The target is a WxL domain-containing protein from Bacillaceae.

Target sequence: MHKNSNVAIDRVKKRGENKMKNIFKKAAVSVATLGLVVSAFGATNYVEAAGPTITGGSLSMTPSTVGVEAFSAVTLDGATKYSYSKINNFTVSDSTGSGLGWHVKVKADQFKLVGGTDIDSNKLPLHSLSLESLATVTAQDTESMDPAGNINKLSGFIDSSDGVEILSAPVDEGMGTYDVSFAEESLKLTLLPKHVKAGTYESTITVSITSGP

Starting binder sequence: MSKSYFFLPLEEYDPDEDDDYRGYGQSIAYSKEDDKWVLYQNKTVYYKDGEERDKEKKEFKTEEELLKYVKENYL

Computed backbone of the complex, before any changes:
């Protein structure tokens, strides 16, 4: 194990080519009912055909549970150490037709020593875990979707009490499907010697999406 | 939701094993992705003048299978 370790980083990128095409076969709505609309002002000298009924879809993330990479391992030596990870890529789709906007929040629980009692010395303090750089957001089709540049982006301490709203689409923005990605090592966990005991630490990190900016 | 563990090993040094060896660290994270449970593994071997990292992804059909693997190999 020690000196014969091979480091092979294989990335399998599976993007945007999923089964979206098959969904559109179900969503075809025949305009079988053309309604004639007569103006309410008593003018009956023109005919207005009804357009198609447009039904909103959902606001979602794909995958619905967003993971993180394993944090880089550390060995304690009495100095401040840093452990790194990143949030895995995900896609946001707002097909609601609502125009309400949306936001994505990332929240990490304080890292806690597994098997330890629930006391402060068994937890890393708040503000130990930071998203160091902004997410990269790309519209899957820049011609038909709201510009990704109008989506607000934030970084910060995701282990704060409320987490960080890392993405926010304002009202009337973010209608479309967007690929979200993060730089390698963009999650940084700071480990001060005075805070850290040898052992296993655990955190639950949640990425969530909510309607409204 | 994702769960992340990292292991802070007790300092271990074996001078008889390798003159260059300095330590070993590992951490894992897991979550459900689509229809499967995914485990990310990060292992680092520390040497006198550097380090080597090994990142690996492993997939399981159920959380139970993933947790059994974690218990047998990490806990």
């Amino acid at each position: 194990m020690h000196k014969n370790s091979n480091v092979a980083i294989d990335r399998v990128k599976k993007r945007g080519e999923n089964k979206m095409k098959n969904i559109f076969k179900k969503a075809a709505v025949s305009v079988a009912t053309l309604g004639l609309v007569v103006s309410a002002f008593g003018a009956t000298n023109y005919v207005e055909a009804a357009g198609p009924t447009i039904t909103g879809g959902s606001l979602s993330m794909t995958p619905s549970t967003v993971g993180v990479e394993a944090f880089s391992a550390v060995t304690l030596d009495g100095a401040t150490k840093y452990s790194y990870s990143k949030i895995n890529n995900f896609t946001v789709s707002d097909s609601t037709g609502s125009g309400l906007g949306w936001h994505v929040k990332v929240k990490a629980d304080q890292f806690k020593l597994v098997g330890g009692t629930d006391i402060d010395s068994n937890k890393l303090p708040l503000h130990s875990l930071s998203l160091e750089s902004l997410a990269t957001v790309t519209a899957q089709d820049t011609e038909s979707m709201d510009p990704a540049g109008n989506i607000n982006k934030l970084s910060g301490f995701i282990d704060s009490s409320d987490g960080v709203e890392i993405l926010s689409a304002p009202v009337d923005e973010g209608m479309g499907t967007y690929d979200v990605s993060f730089a390698e090592e963009s999650l940084k966990l700071t480990l001060l010697p005075k805070h850290v005991k040898a052992g296993t630490y655990e955190s639950t990190i949640t990425v969530s999406i909510t309607s409204g900016p | 939701m994702s769960k992340s563990y990292f292991f802070l090993p007790l300092e271990e040094y074996d001078p008889d094993e390798d003159d260059d060896y300095r330590g070993y660290g590992q951490s894992i994270a897991y979550s459900k992705e689509d229809d499967k449970w995914v485990l990310y593994q990060n292992k680092t071997v520390y040497y006198k003048d550097g380090e080597e990292r090994d990142k690996e992804k492993k997939e399981f059909k159920t959380e139970e299978e993933l947790l059994k693997y974690v218990k047998e190999n990490y806990l």

All structures and effects described here came from a prediction model rather than from measurement, and real binding may differ.

## Position 6

The first variant put methionine in place of Phe6, on the binder's first strand. The ring had packed against target Phe111, Leu124, Leu189, Leu191 and Tyr201. Scored against the target, the variant showed a large predicted gain in affinity and became the current lead.

Met6 kept the backbone hydrogen bond to target Tyr201 and contacted Phe71, Ser83 and Phe111, while binder Pro9 gained a backbone bond to target Leu76. A flexible chain may have settled into this largely hydrophobic site more easily than a rigid ring.

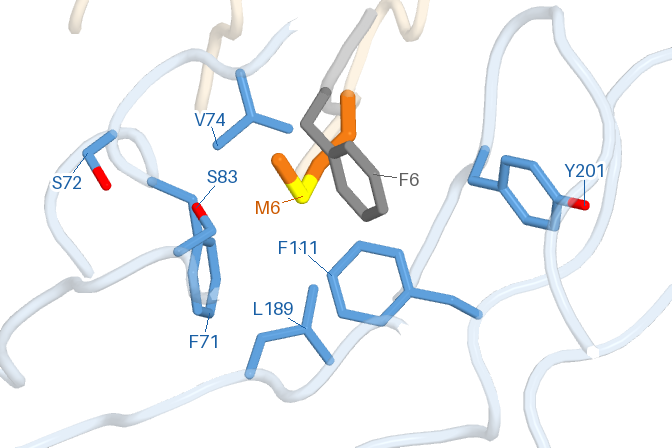
Methionine (orange) in place of Phe6 (gray), with target residues in blue, including Phe71, Ser83 and Phe111. Throughout, dashed lines are the polar contacts of just the one model drawn; a bond that most other predictions lack is treated as absent in the text.

## Positions 2 and 4

Isoleucine went in place of Ser2 and phenylalanine in place of Ser4. Ser2 had hydrogen-bonded to the backbone of target Val68, and Ser4 had lain against target Phe71 and Phe111. Our model suggested that the pair greatly hindered recognition of the target.

Ile2 touched target Val66 but lost the Val68 bond, and Phe4 met Val68, Phe71 and Ile205 instead of Phe111. The missing hydroxyl, the added bulk or both could have been responsible.

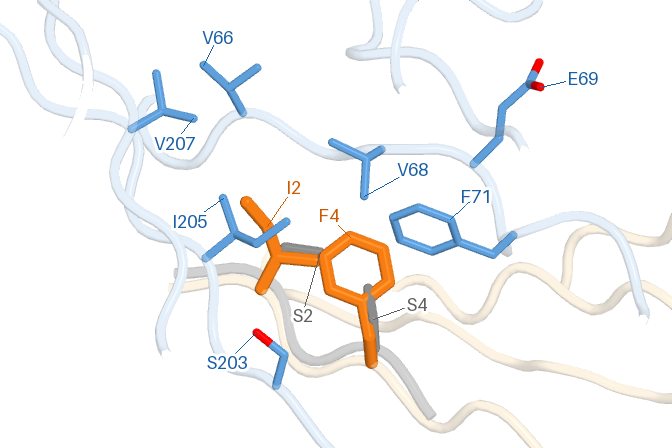
Isoleucine in place of Ser2 and phenylalanine in place of Ser4 near target Val66, Val68 and Phe71, with the old binder overlaid on the new pose.

## Positions 2 and 10

Tyrosine was tried in place of both Ser2, beside target Gly67 and Val68, and Leu10, a loop residue resting on target Ala198. In this binder, the substitutions sharply reduced predicted binding.

The model could not place the variant reliably, so neither tyrosine could be singled out.

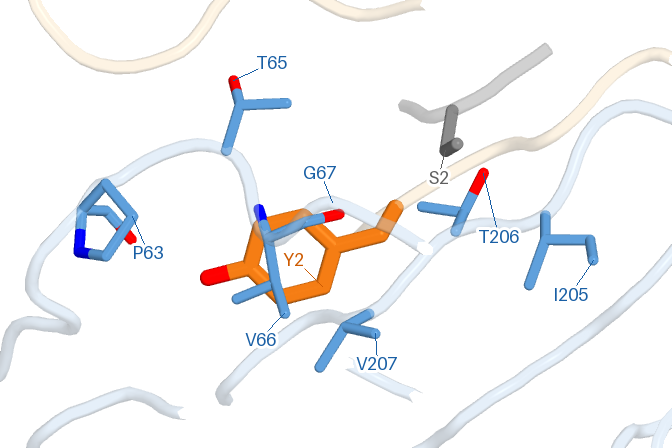
Tyrosine in place of Ser2, overlaid on the earlier pose near target Val66, Gly67 and Ile205.

## Positions 2 and 46

Isoleucine in place of Ser2 was next paired with leucine in place of Tyr46. That third-strand tyrosine had bonded to the backbone of target Ala73 and covered Val74 and Thr75. Predicted binding strength seemed lower than for the current lead.

Ile2 packed along target Val66 to Val68 and against Ile205, again without serine's hydrogen bond, while Leu46 retained only Thr75. The extra packing apparently did not offset these losses.

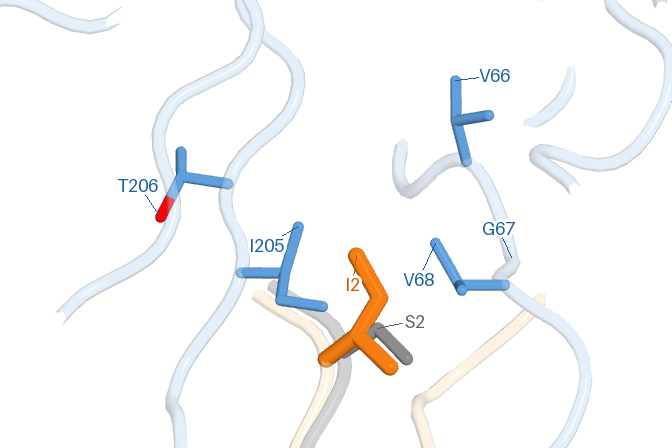
Isoleucine in place of Ser2 beside target Val66, Gly67, Val68 and Ile205.

## Positions 1 and 42

This variant had asparagine in place of Met1, which had leaned on target Thr204, and isoleucine in place of Asn42, which had bonded to the backbone of target Phe71. The model expected binding to fall steeply.

No dependable pose emerged. Isoleucine cannot make asparagine's side-chain hydrogen bond, but the change at position 1 may have mattered as well.

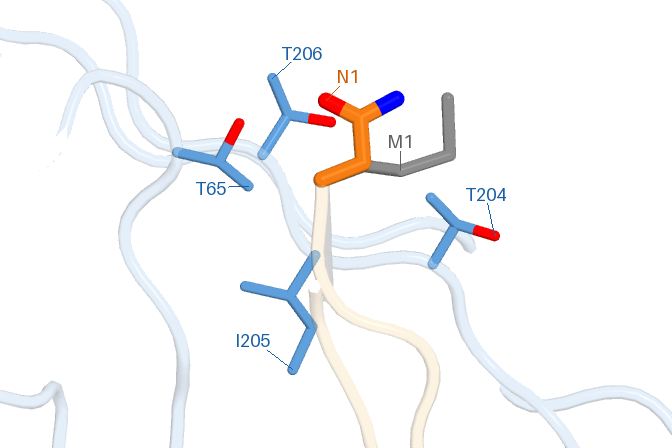
Asparagine in place of Met1 near target Thr204 and Thr206.

## Position 6 again

Valine was put in place of Met6, which had touched target Phe71, Ser83 and Phe111. Scoring against the target indicated a loss in predicted affinity.

Val6 kept both phenylalanine contacts but no longer reached Ser83. Together with the phenylalanine result, this suggested a preference for a long, flexible, unbranched side chain.

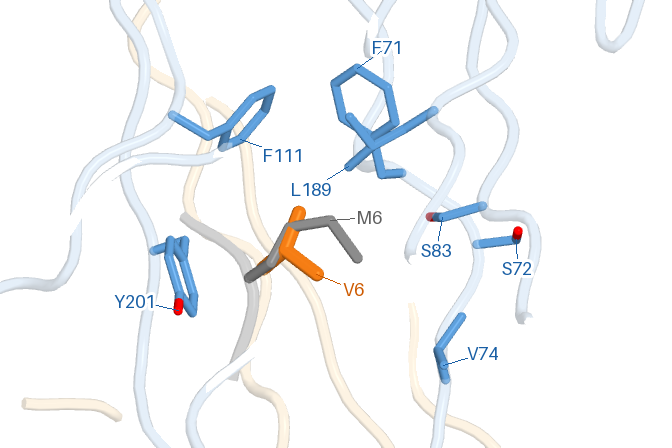
Valine in place of Met6 among target Phe71, Ser83 and Phe111.

## Position 2

Leucine in place of Ser2 changed only the residue that had bonded to the backbone of target Val68. Our model suggested that it severely hindered recognition.

The pose was too uncertain to read contacts from. Still, this single substitution implicated position 2 directly, and the isoleucine and tyrosine variants were consistent with a need for something small and polar.

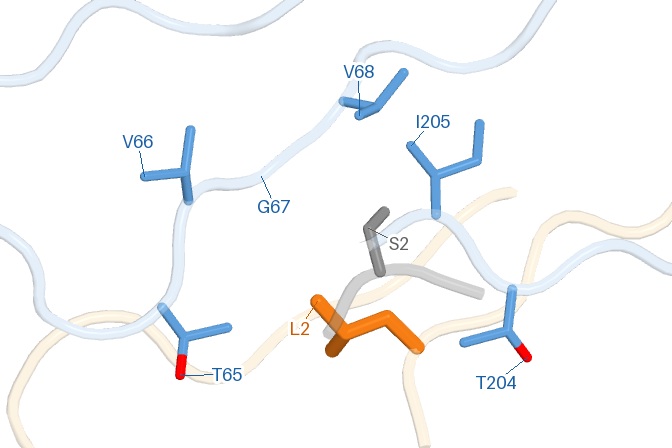
Leucine in place of Ser2, overlaid on the earlier pose near target Gly67, Val68 and Ile205.

## Positions 9 and 75

Isoleucine went in place of Pro9, which had touched target Thr75 and bonded to Leu76. Serine went in place of the binder's Leu75, which had no persistent target contact. In this binder, the pair reduced predicted binding.

The pose moved, and Ile9 met target Thr200 without the Leu76 backbone bond. Ser75 only grazed target Glu17 and Met20 to Asn22. Losing the backbone bond was a plausible cause, though it was not isolated.

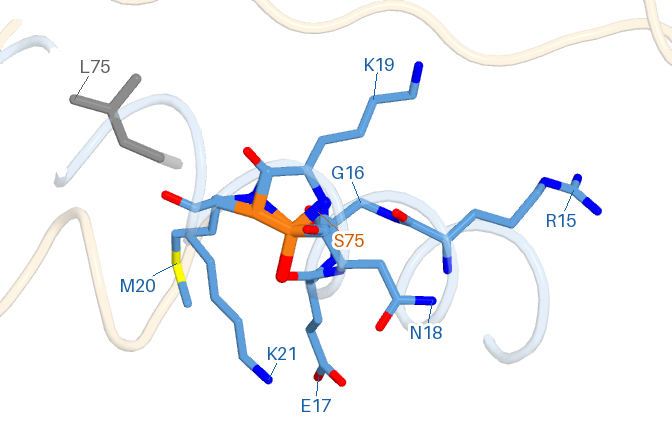
Serine in place of Leu75 near target Glu17, Met20 and Lys21, with the old binder overlaid on the new pose.

## Position 3

Asparagine was tried in place of Lys3, which had formed a salt bridge with target Glu202. Modelled binding strength seemed far lower than for the current lead.

Asn3 hydrogen-bonded to target Thr204 instead, the pose shifted, and binder Tyr5 also lost its bond to Glu202. A short, neutral amide probably could not replace the charge pairing that helped position the strand.

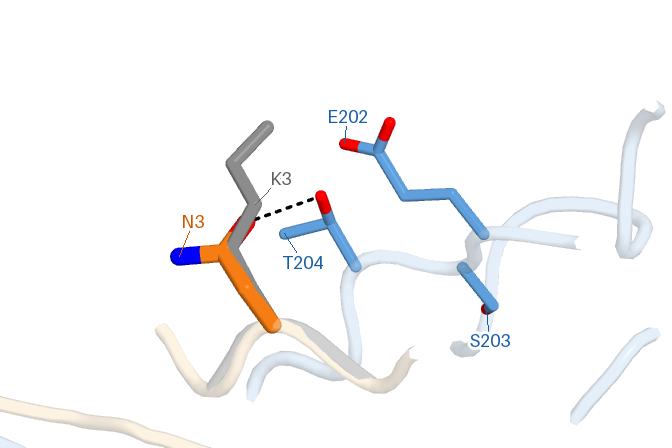
Asparagine in place of Lys3 beside target Glu202 and Thr204.

## Positions 9 and 11

Threonine went in place of both Pro9 and Glu11. These loop residues had made backbone bonds to target Leu76, and Glu11 had sat close to the like-charged target Asp77. The model expected binding to rise, and this variant became the current lead.

In a shifted pose, both threonines kept the backbone bonds, and Thr11 added hydrogen bonds to target Thr75 and the Leu76 backbone. Trading repulsion for hydrogen bonding was a likely explanation, although Thr9 may have contributed.

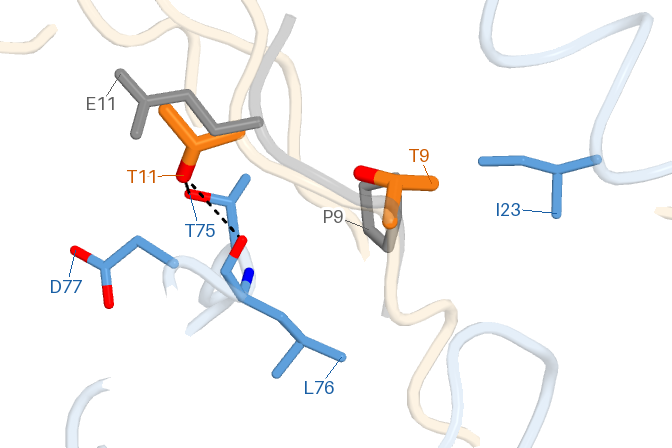
Threonine in place of Pro9 and Glu11 along target Thr75, Leu76 and Asp77, with the old binder overlaid on the new pose.

## Positions 4 and 46

Valine in place of Ser4 came with phenylalanine in place of Tyr46. The serine had faced target Phe71 and Phe111, and the tyrosine had lain along target Ala73 to Thr75. Scored against the target, the variant gained predicted affinity and took over as the current lead.

The pose adjusted, with Val4 adding target Ile205 to its contacts. Phe46 lost the hydrogen bond to Ala73 but packed across all three residues. Valine plausibly suited a hydrophobic spot where phenylalanine may have been too large, and the ring at 46 kept coverage that leucine had lost. Neither substitution could be credited alone.

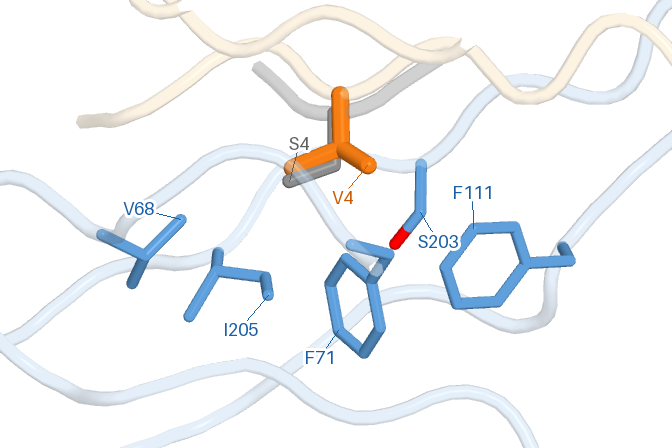
Valine in place of Ser4 against target Phe71, Phe111 and Ile205.

## Positions 4 and 5

Isoleucine went in place of Val4, which had packed against target Phe71, Phe111 and Ile205, and alanine in place of Tyr5, which had covered target Val114 and Glu202. Our model suggested that these changes strongly hindered recognition.

The backbone of Ile4 paired with target Ile205 rather than Ser203, and Ala5 made almost no contact. The strand appeared to have slipped out of register, through extra bulk at 4, the missing ring at 5, or both.

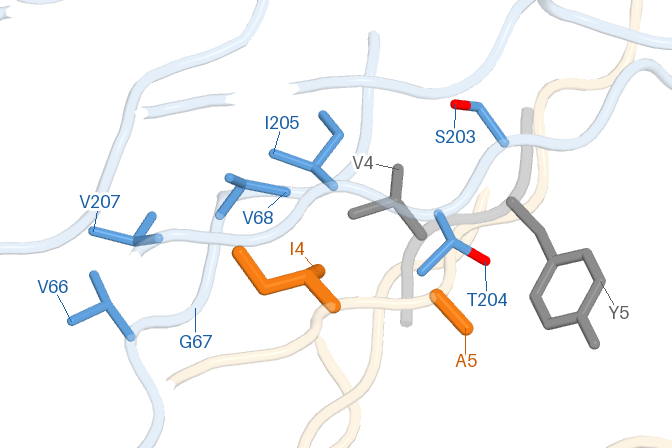
Isoleucine in place of Val4 and alanine in place of Tyr5 near target Val68, Ser203 and Ile205, with the old binder overlaid on the new pose.

## Positions 45 and 71

This variant carried isoleucine in place of Val45, on the third strand, and phenylalanine in place of Lys71, in the helix. The old residues had only brushed target Val12 and Phe24, respectively. In this binder, the substitutions reduced modelled binding.

Neither new residue held a target contact. Binder Asn42 lost its bond to target Phe71 while other bonds formed, so the contacts offered no clear explanation.

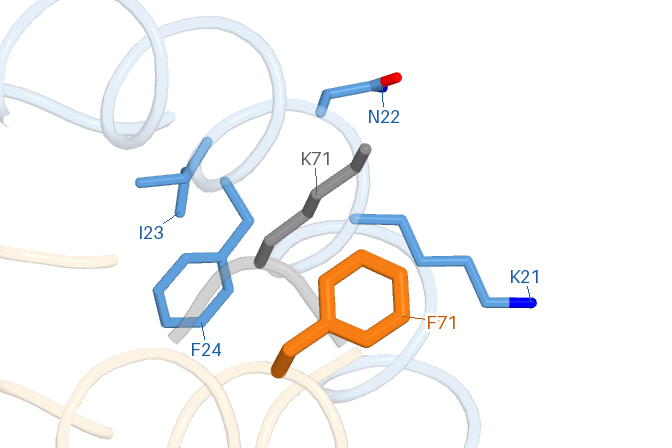
Phenylalanine in place of Lys71 near target Asn22, Ile23 and Phe24.

## Position 26

Phenylalanine was put in place of Gln26, a second-strand residue in faint contact with target Ala73. Predicted binding strength seemed far below that of the current lead.

Phe26 merely skimmed target Ala70, but the pose moved, breaking the bonds from binder Ser2 to target Val68 and binder Lys3 to target Glu202. The harm was probably indirect, through the seating of the first strand.

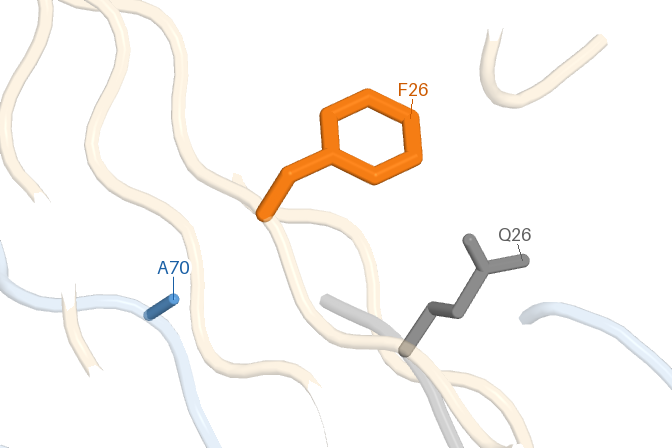
Phenylalanine in place of Gln26 near target Ala70, with the old binder overlaid on the new pose.

## Positions 12 and 40

Serine went in place of Glu12, which had scarcely touched target Arg15, and arginine in place of Tyr40, which had packed against target Glu69 and Ala70 and bonded to Asn88. The model expected binding to hold about level, and the current lead was retained.

In a shifted pose, Ser12 had no lasting contact, while Arg40 formed a salt bridge with target Glu69 but gave up Ala70 and Asn88. The gains and losses may have cancelled.

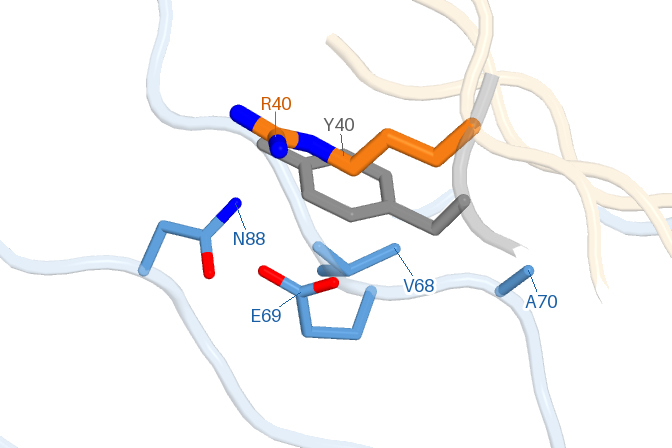
Arginine in place of Tyr40 beside target Glu69, Ala70 and Asn88.

## Position 8

Histidine was tried in place of Leu8, which had packed against target Leu76 and Tyr201 at the end of the first strand. Scoring against the target predicted a large loss in affinity.

His8 kept the backbone bond to target Gly199 but packed only against Val74. The pose shifted, and binder Thr9 and Thr11 lost their backbone bonds to target Leu76. A polar ring probably fitted this hydrophobic site poorly and unsettled the following loop.

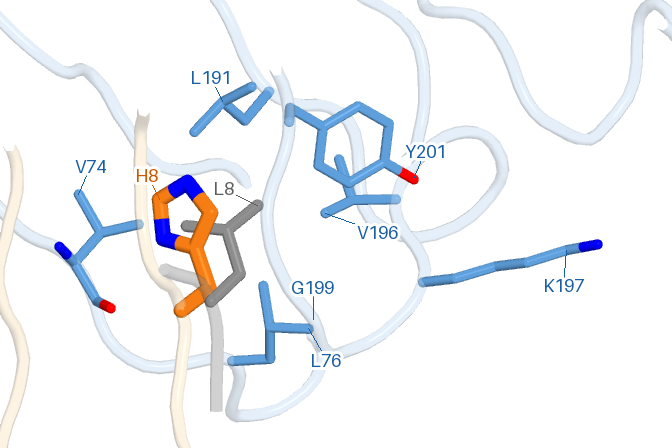
Histidine in place of Leu8 among target Val74, Leu76 and Tyr201.

## The resulting design and the target's preferences

The best design overall carried Val4, Met6, Thr9, Thr11 and Phe46. It was predicted to bind far better than the starting binder, with a confidently modelled interface.

Final binder sequence: MSKVYMFLTLTEYDPDEDDDYRGYGQSIAYSKEDDKWVLYQNKTVFYKDGEERDKEKKEFKTEEELLKYVKENYL

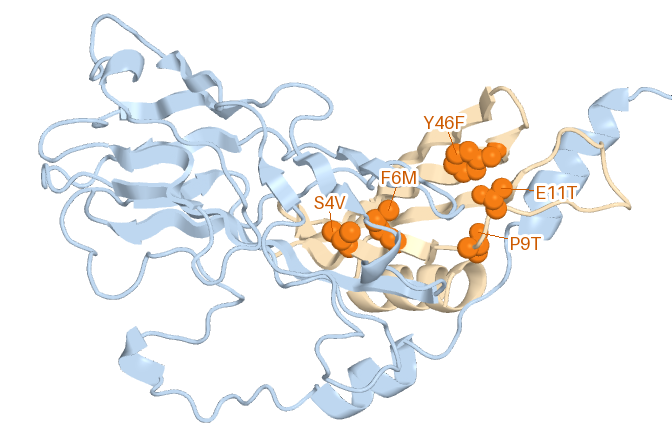
The final complex, with the target in pale blue, the binder in pale orange and the side chains that differ from the start as orange spheres.

The predictions favored a first strand paired through the backbone of binder positions 2, 4, 6 and 8 with target Ile205, Ser203, Tyr201 and Gly199. Along it, they preferred a small hydroxyl at 2, a compact hydrophobe at 4, flexible methionine at 6 and leucine at 8. On the strand's other face, they favored a positive charge at 3 for target Glu202, and probably a ring at 5.

Beyond the strand, the model favored neutral, hydrogen-bonding loop residues at 9 and 11 along target Thr75 to Asp77, and an aromatic ring at 46. The support for these, as for positions 4 and 5, came from paired substitutions. Position 40 appeared to accept tyrosine or arginine.

The predictions argued against bulky hydrophobes at 2, a neutral amide at 3, a polar ring at 8, phenylalanine at 26 and, more tentatively, an acidic residue facing target Asp77.